The target is an ATP-binding protein from Succinimonas.

Target sequence: MITIQIPASMEQILVLRKNISEALPEQYRELTFKAELITEELLTNICKYAKNDTTLKVSFACGMSFIDRHPAFLIELADTGNEHNPFIHLKTSGIEGSIEERSIGGVGLHLVEEMASHFVYSWVDSKNKIQIFLNVE

Starting nanobody (VHH), numbered sequentially along the chain: EVQLQASGGGLVQAGGSLRLSCAASRSLSSLRITGWYRQAPGKQRELVASIYSFGYAYYPDSVKGRFAISRDNAENTVYLQMNSLKPEDTAVYYCNTIDYSLRDFWGQGTQVTVSS

In silico complex, binder last:
């Protein structure tokens, strides 16, 4: 997997979509929309929390990997922002809160949690790191 | 700034169909996500359908299989085709969008009433 560095800007979504398209094997192209959707929601979340912080760095990587010895497509985003696990509040979202985060005209991180076969959040080396695994079979 | 004009509401009998239109004042290519919400009296506003700029559409279970959202980039319009309508679909329907600067915009509501 090749890691790229990007600014925290939604304009970067075109670069990330290209990387996904190039990294996802053609036999698994049916996952393209799911991978692009997940990536867009993760980047949106970073951009919301980055809000005018020009020093925030984002790193992105994707490619074939494994989870529990099964092949999976991995999407990884990391940012140098303040420690923030965006998945902590999703499981109790029956309340009026978070509608802007979940429904910035769309489905939000709740859908990421539902679509991912597995996901990991970690705070390492002063970075938020999110890894999303999509089973290919 | 984006102006959204919602239309197509009305009164229909159960089992019938309606198509809602949401015309945007700006190119749909500049809008990240456009969707429809609804609010019945005494209830919270809920998502009905959304569509991303790359064509992915999402539906909650309550409308999946009955409603279809689509885009017409030439007309800068997003449509919600509502089929097999039920009395519980009665609500004010709102069009919403967000652009790539993460600003959200809402249209005026359009009333949908489904009679038994």
């Amino acid at each position: 997997m090749i890691t790229i560095q990007i600014p925290a800007s939604m304009e970067q979504i075109l670069v990330l979509r290209k990387n996904i398209s190039e990294a996802l094997p053609e036999q698994y192209r049916e996952l393209t929309f799911k991978a692009e959707l997940i990536t867009e929601e993760l980047l949106t979340n970073i951009c919301k929390y980055a809000k005018n912080d020009t020093t925030l760095k984002v790193s992105f990587a994707c490619g074939m990997s494994f989870i529990d010895r099964h092949p999976a497509f991995l999407i990884e985003l990391a940012d140098t922002g303040n420690e923030h696990n965006p998945f902590i509040h999703l499981k109790t979202s029956g309340i009026e809160g978070s509608i802007e985060e979940r429904s910035i005209g769309g489905v939000g991180l709740h859908l990421v949690e539902e679509m991912a076969s597995h996901f990991v959040y970690s705070w390492v080396d002063s970075k938020n790191k999110i890894q999303i695994f999509l089973n290919v079979e | 700034e984006v102006q959204l004009q919602a239309s197509g509401g009305g009164l229909v009998q159960a089992g019938g169909s309606l198509r809602l239109s949401c015309a945007a004042s700006r190119s749909l290519s500049s809008l990240r996500i456009t969707g429809w919400y609804r609010q019945a009296p005494g209830k919270q506003r809920e998502l009905v359908a959304s569509i991303y700029s790359f064509g992915y559409a999402y539906y909650p279970d309550s409308v999946k299989g009955r409603f279809a959202i689509s885009r017409d980039n030439a007309e800068n319009t997003v449509y919600l085709q509502m089929n097999s309508l039920k009395p519980e679909d009665t609500a004010v329907y709102y069009c919403n969008t967000i652009d790539y600067s993460l600003r959200d915009f809402w249209g005026q509501g359009t009333q949908v009433t489904v009679s038994s």

All structures and outcomes here are predictions, and none has been checked by experiment.

The first variant, Y56L in the binder's CDR2, ranks lower than the starting design. Neither has a reliable modelled position on the target, so contacts cannot explain the difference. Y56 stays.

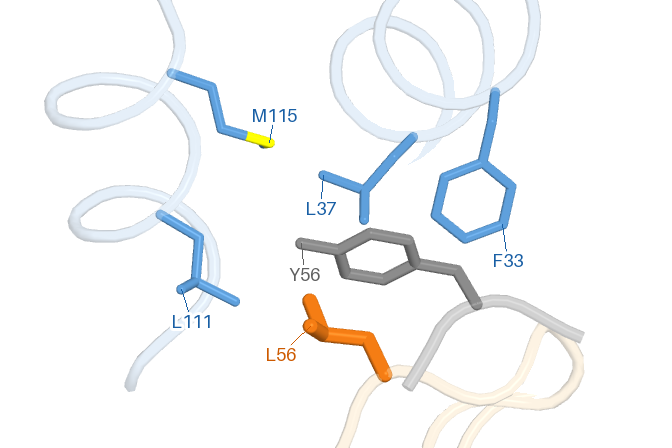
Y56L, with the old side chain gray, the new one orange, and target F33, L37, L111 and M115 blue. Dashes in these pictures mark polar contacts in a single prediction; the description keeps to bonds found in a majority of the models.

S50L, also in CDR2, is predicted to strengthen binding. The binder can now be placed on the target, with L50 just grazing target I104 and V107. Leucine plausibly suits these nonpolar neighbours better than serine, although such light contact is only a partial explanation. This variant becomes the working design.

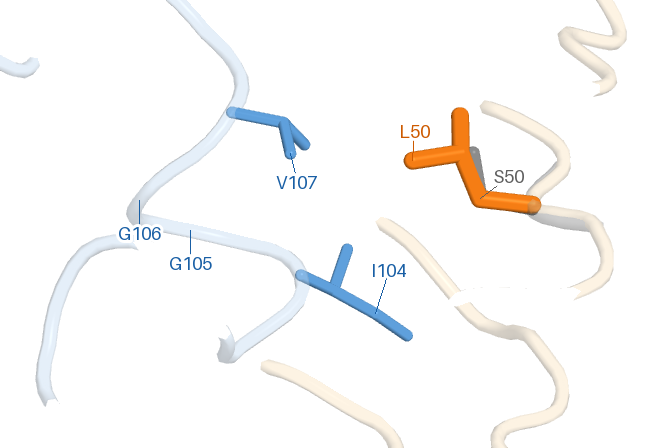
S50L near target I104, G105, G106 and V107.

With Y56L+L102F, computed binding goes down sharply. In the working design, Y56 rests against target F33, L37 and M115, while L102 in CDR3 meets target M10 and T44. The variant has no dependable pose, and either replacement could be responsible.

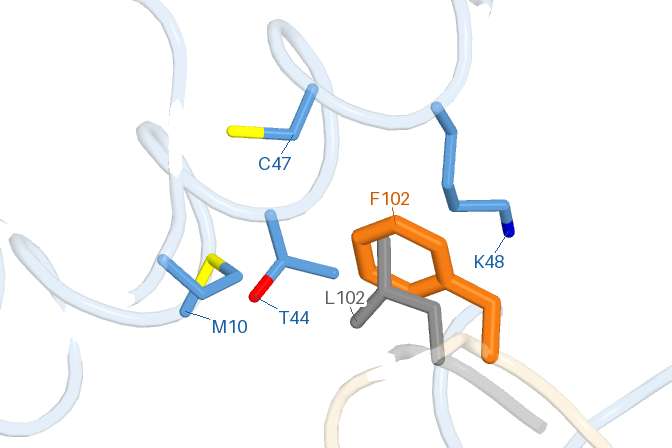
L102F with target M10, T44, C47 and K48.

S53Q+N96V is far inferior by the score. Beforehand, S53 in CDR2 brushes target R17 and N96 in CDR3 lies against target I104. Afterwards the binder's placement is uncertain, and the two effects cannot be separated.

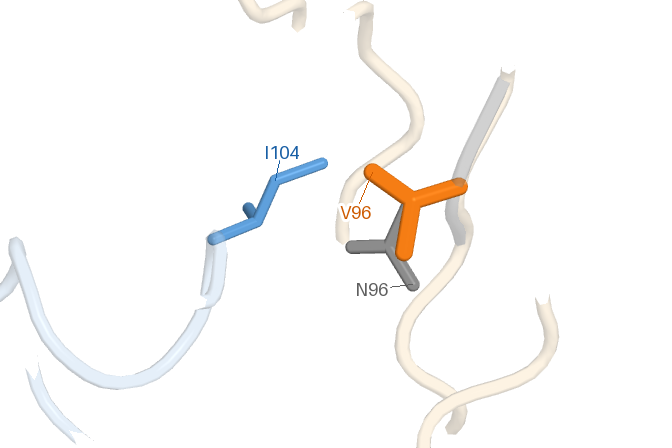
N96V near target I104, with the variant laid onto the earlier pose.

L102Y alone is expected to hurt considerably. Leucine fits against target M10 and T44, whereas tyrosine leaves no convincing pose. The site may lack room for an aromatic ring, which would also fit the result with Y56L+L102F.

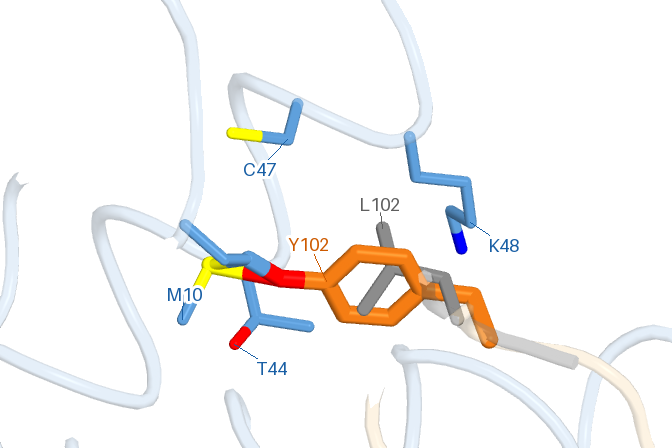
L102Y with target M10, T44, C47 and K48.

Y52R+L102H ranks far lower. Y52 in CDR2 contacts target L37, E40, E41 and L111 and hydrogen-bonds to E41, while L102 touches target M10 and T44. Arginine might seem a match for the glutamates, but the pair of replacements gives up a tyrosine ring and an aliphatic side chain, and no clear pose survives.

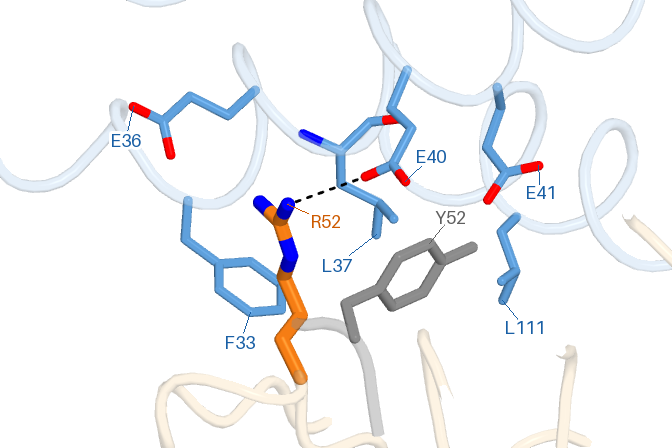
Y52R among target L37, E40, E41 and L111.

F54L+Y100W is predicted to strengthen binding greatly. In CDR2, L54 keeps phenylalanine's contacts with target F33, E36 and L37 and adds R17. In CDR3, W100 gives up tyrosine's hydrogen bond to target R17 but retains M10 and reaches I13 and E40. Binder Y56 also gains target L111, and binder Y58 gains target V107. Broader packing may explain the result, though neither replacement can take sole credit. Both enter the working design.

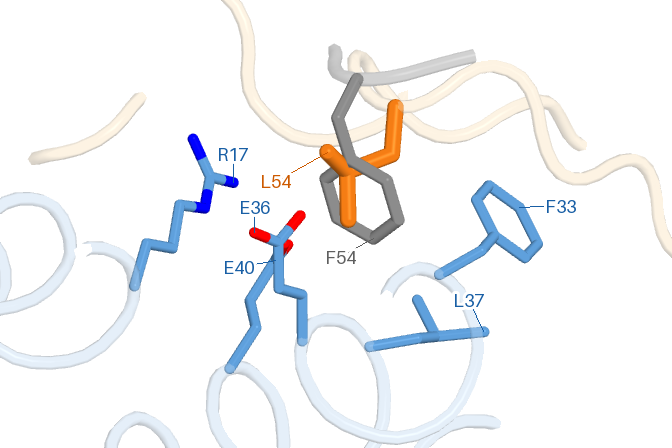
F54L with target R17, F33, E36, L37 and E40.

Computed binding goes down with S53G. Serine only skims target R17, and glycine makes no lasting contact. Since little contact is lost, extra flexibility in CDR2 may contribute. S53 is retained.

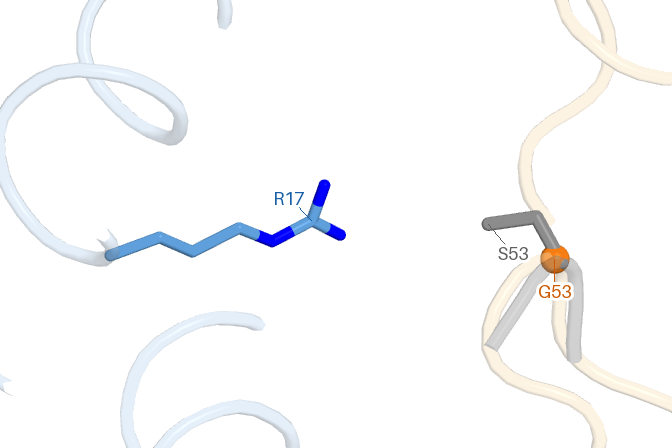
S53G beside target R17.

L54N is expected to hurt. Leucine lies against target R17, F33, E36 and L37; asparagine keeps the packing with F33 and hydrogen-bonds to its backbone and to E36. Binder S53 gains a hydrogen bond to target R17, but binder Y56 loses target L111. The new bonds apparently fail to repay the lost packing, perhaps because polar groups must shed water to form them.

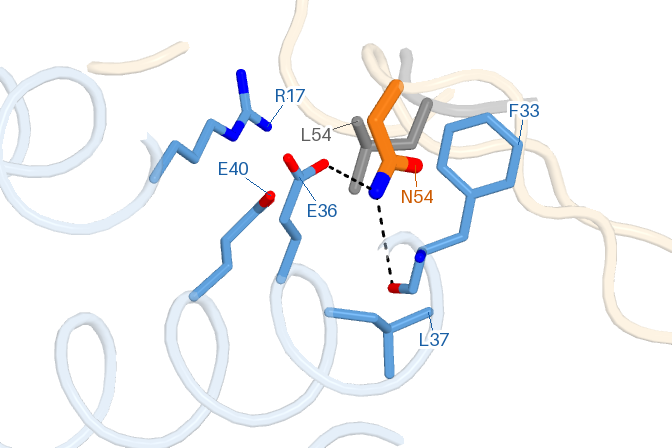
L54N with target R17, F33, E36, L37 and E40.

N96F+I98E, in CDR3, is superior by the score. Both original residues touch target I104. F96 has no consistent partner on the target, while E98 forms a salt bridge with target K48, which binder L102 now also contacts. Binder R32 loses its hydrogen bond to target T44 and comes near the like charge of K48. The salt bridge may outweigh these costs, but its effect is not isolated from that of N96F. Both replacements are carried forward.

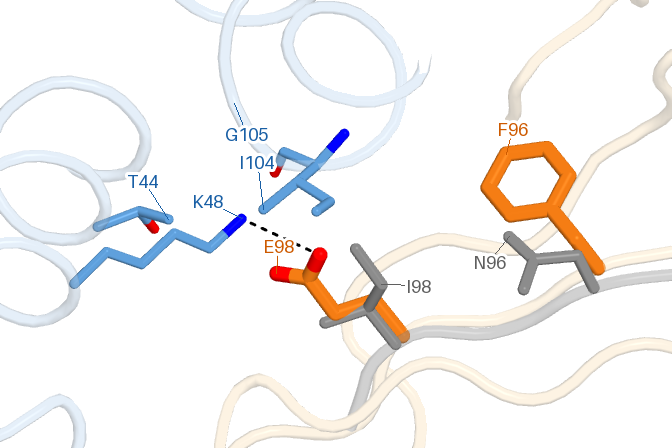
N96F+I98E with target T44, K48, I104 and G105.

R32D+D104T is predicted to weaken binding severely. Despite its proximity to target K48, R32 in CDR1 forms salt bridges with target E40 and E41 and leans on E40 and T44. D104 in CDR3 scarcely reaches target I104. The variant cannot be placed reliably. Repulsion between aspartate and the glutamates is a likely cause, although D104T may contribute.

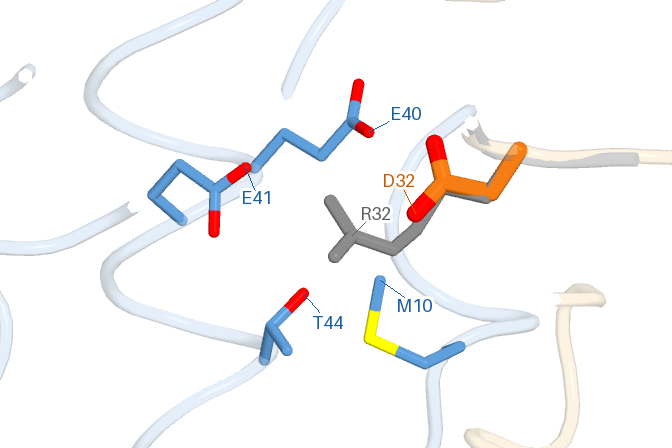
R32D near target E40, E41 and T44, with the variant laid onto the earlier pose.

L54D+W100E ranks far below the working design. There, L54 contacts target R17, and W100 covers target M10 and E40. D54 merely grazes target F33, and E100 finds no steady partner. The binder shifts: its Y37 meets target V107 and its Y58 hydrogen-bonds to target E114, while its R32 and L47 lose packing with target E40 and V107, respectively. Acidic side chains probably make poor substitutes for hydrophobic bulk so near the target's glutamates.

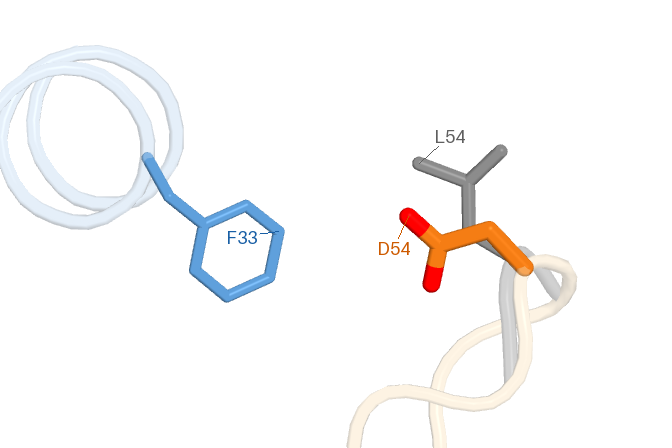
L54D beside target F33, with the old binder laid onto the new pose.

For Y52D+Y58A, both in CDR2, computed binding falls steeply. D52 still touches target L37 and L111 but loses E40 and E41, including the hydrogen bond. A58 keeps target L111 and adds H110. The pose moves, bringing binder I33 against target L111 and binder L50 against target V107, but parting L54 from target R17 and W100 from target M10. The missing rings and the added negative charge could both matter.

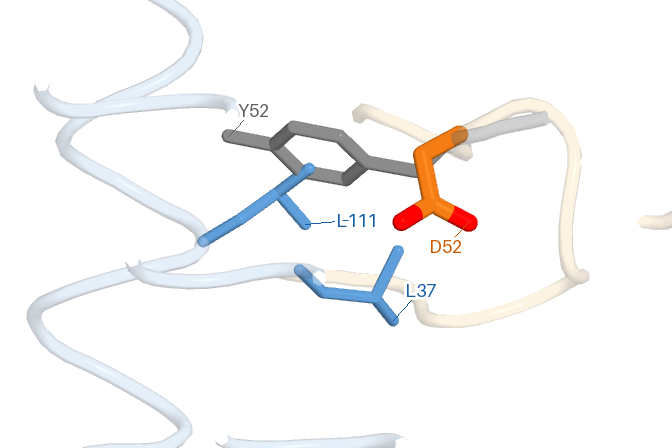
Y52D with target L37 and L111, with the old binder laid onto the new pose.

L50M+W100K is expected to hurt a great deal. M50 trades a faint contact with target V107 for packing against target L111. K100 hardly reaches target M10 and forms no salt bridge with E40, although tryptophan touches both. Binder L47, Y52 and Y56 also lose target V107, L111 and L37, respectively, suggesting disruption beyond the replaced positions.

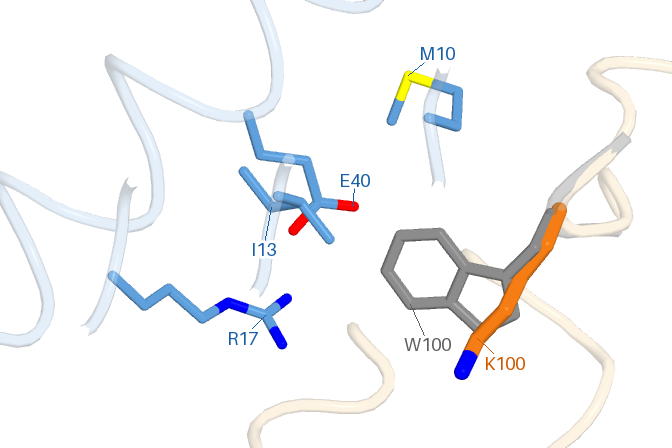
W100K with target M10, I13, R17 and E40.

W100L is inferior by the score. Tryptophan's packing against target M10 and E40 dwindles to a light touch on M10. This single replacement suggests that being hydrophobic is not enough here, and that the reach and breadth of the indole ring count.

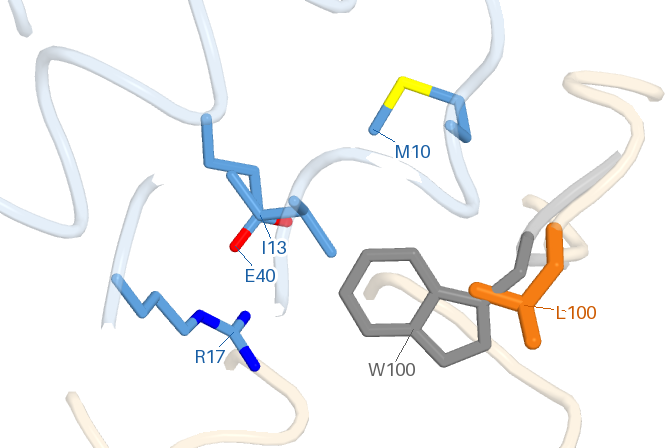
W100L with target M10, I13, R17 and E40.

Y52R+E98W is predicted to weaken binding markedly. It removes both the tyrosine that hydrogen-bonds to target E41 and the glutamate that pairs with target K48. No trustworthy pose remains, and either loss could account for that.

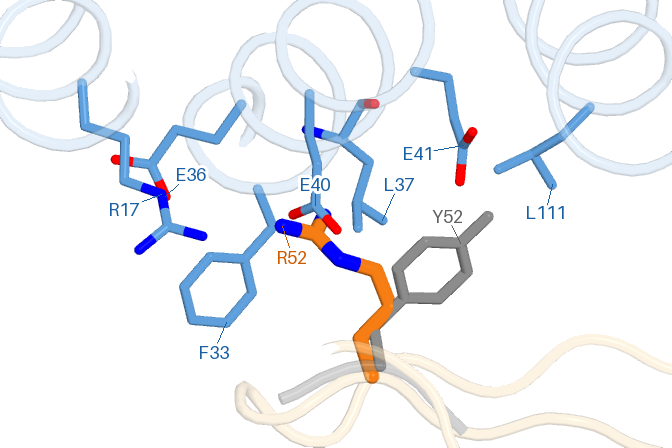
Y52R near target L37, E40, E41 and L111, with the variant laid onto the earlier pose.

The best design overall is S50L+F54L+N96F+I98E+Y100W, which ranks far above the start and has a confidently predicted interface.

Final sequence: EVQLQASGGGLVQAGGSLRLSCAASRSLSSLRITGWYRQAPGKQRELVALIYSLGYAYYPDSVKGRFAISRDNAENTVYLQMNSLKPEDTAVYYCFTEDWSLRDFWGQGTQVTVSS

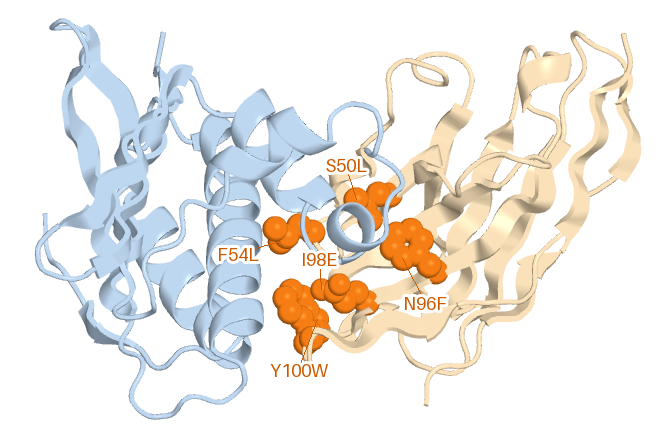
The final complex, with the target pale blue, the binder pale orange, and side chains that differ from the start as orange spheres.

On this largely helical surface, the predictions favor broad packing combined with well-placed charges. Target E40 and E41 are met by the positive charge of binder R32 and by the ring of Y52, which also hydrogen-bonds to E41. Target K48 is met by the negative charge of E98. Binder Y52, Y56 and Y58 together cover the hydrophobic patch at target L37 and L111, while framework L47 rests on target V107.

Elsewhere in the binder, the predictions favor a large aromatic side chain at 100, against target M10 and E40, and leucine at 102, against target M10, T44, C47 and K48. They also prefer leucine at 50 and 54 and serine at 53. F96 comes along with E98, and its own value is unknown.

They argue against tyrosine at 102, a smaller side chain at 100, glycine at 53, and trading packing for hydrogen bonds at 54. With less certainty, because the evidence comes from paired replacements, they also disfavor acidic residues at 32, 54 or 100, lysine at 100, and either charge in place of Y52.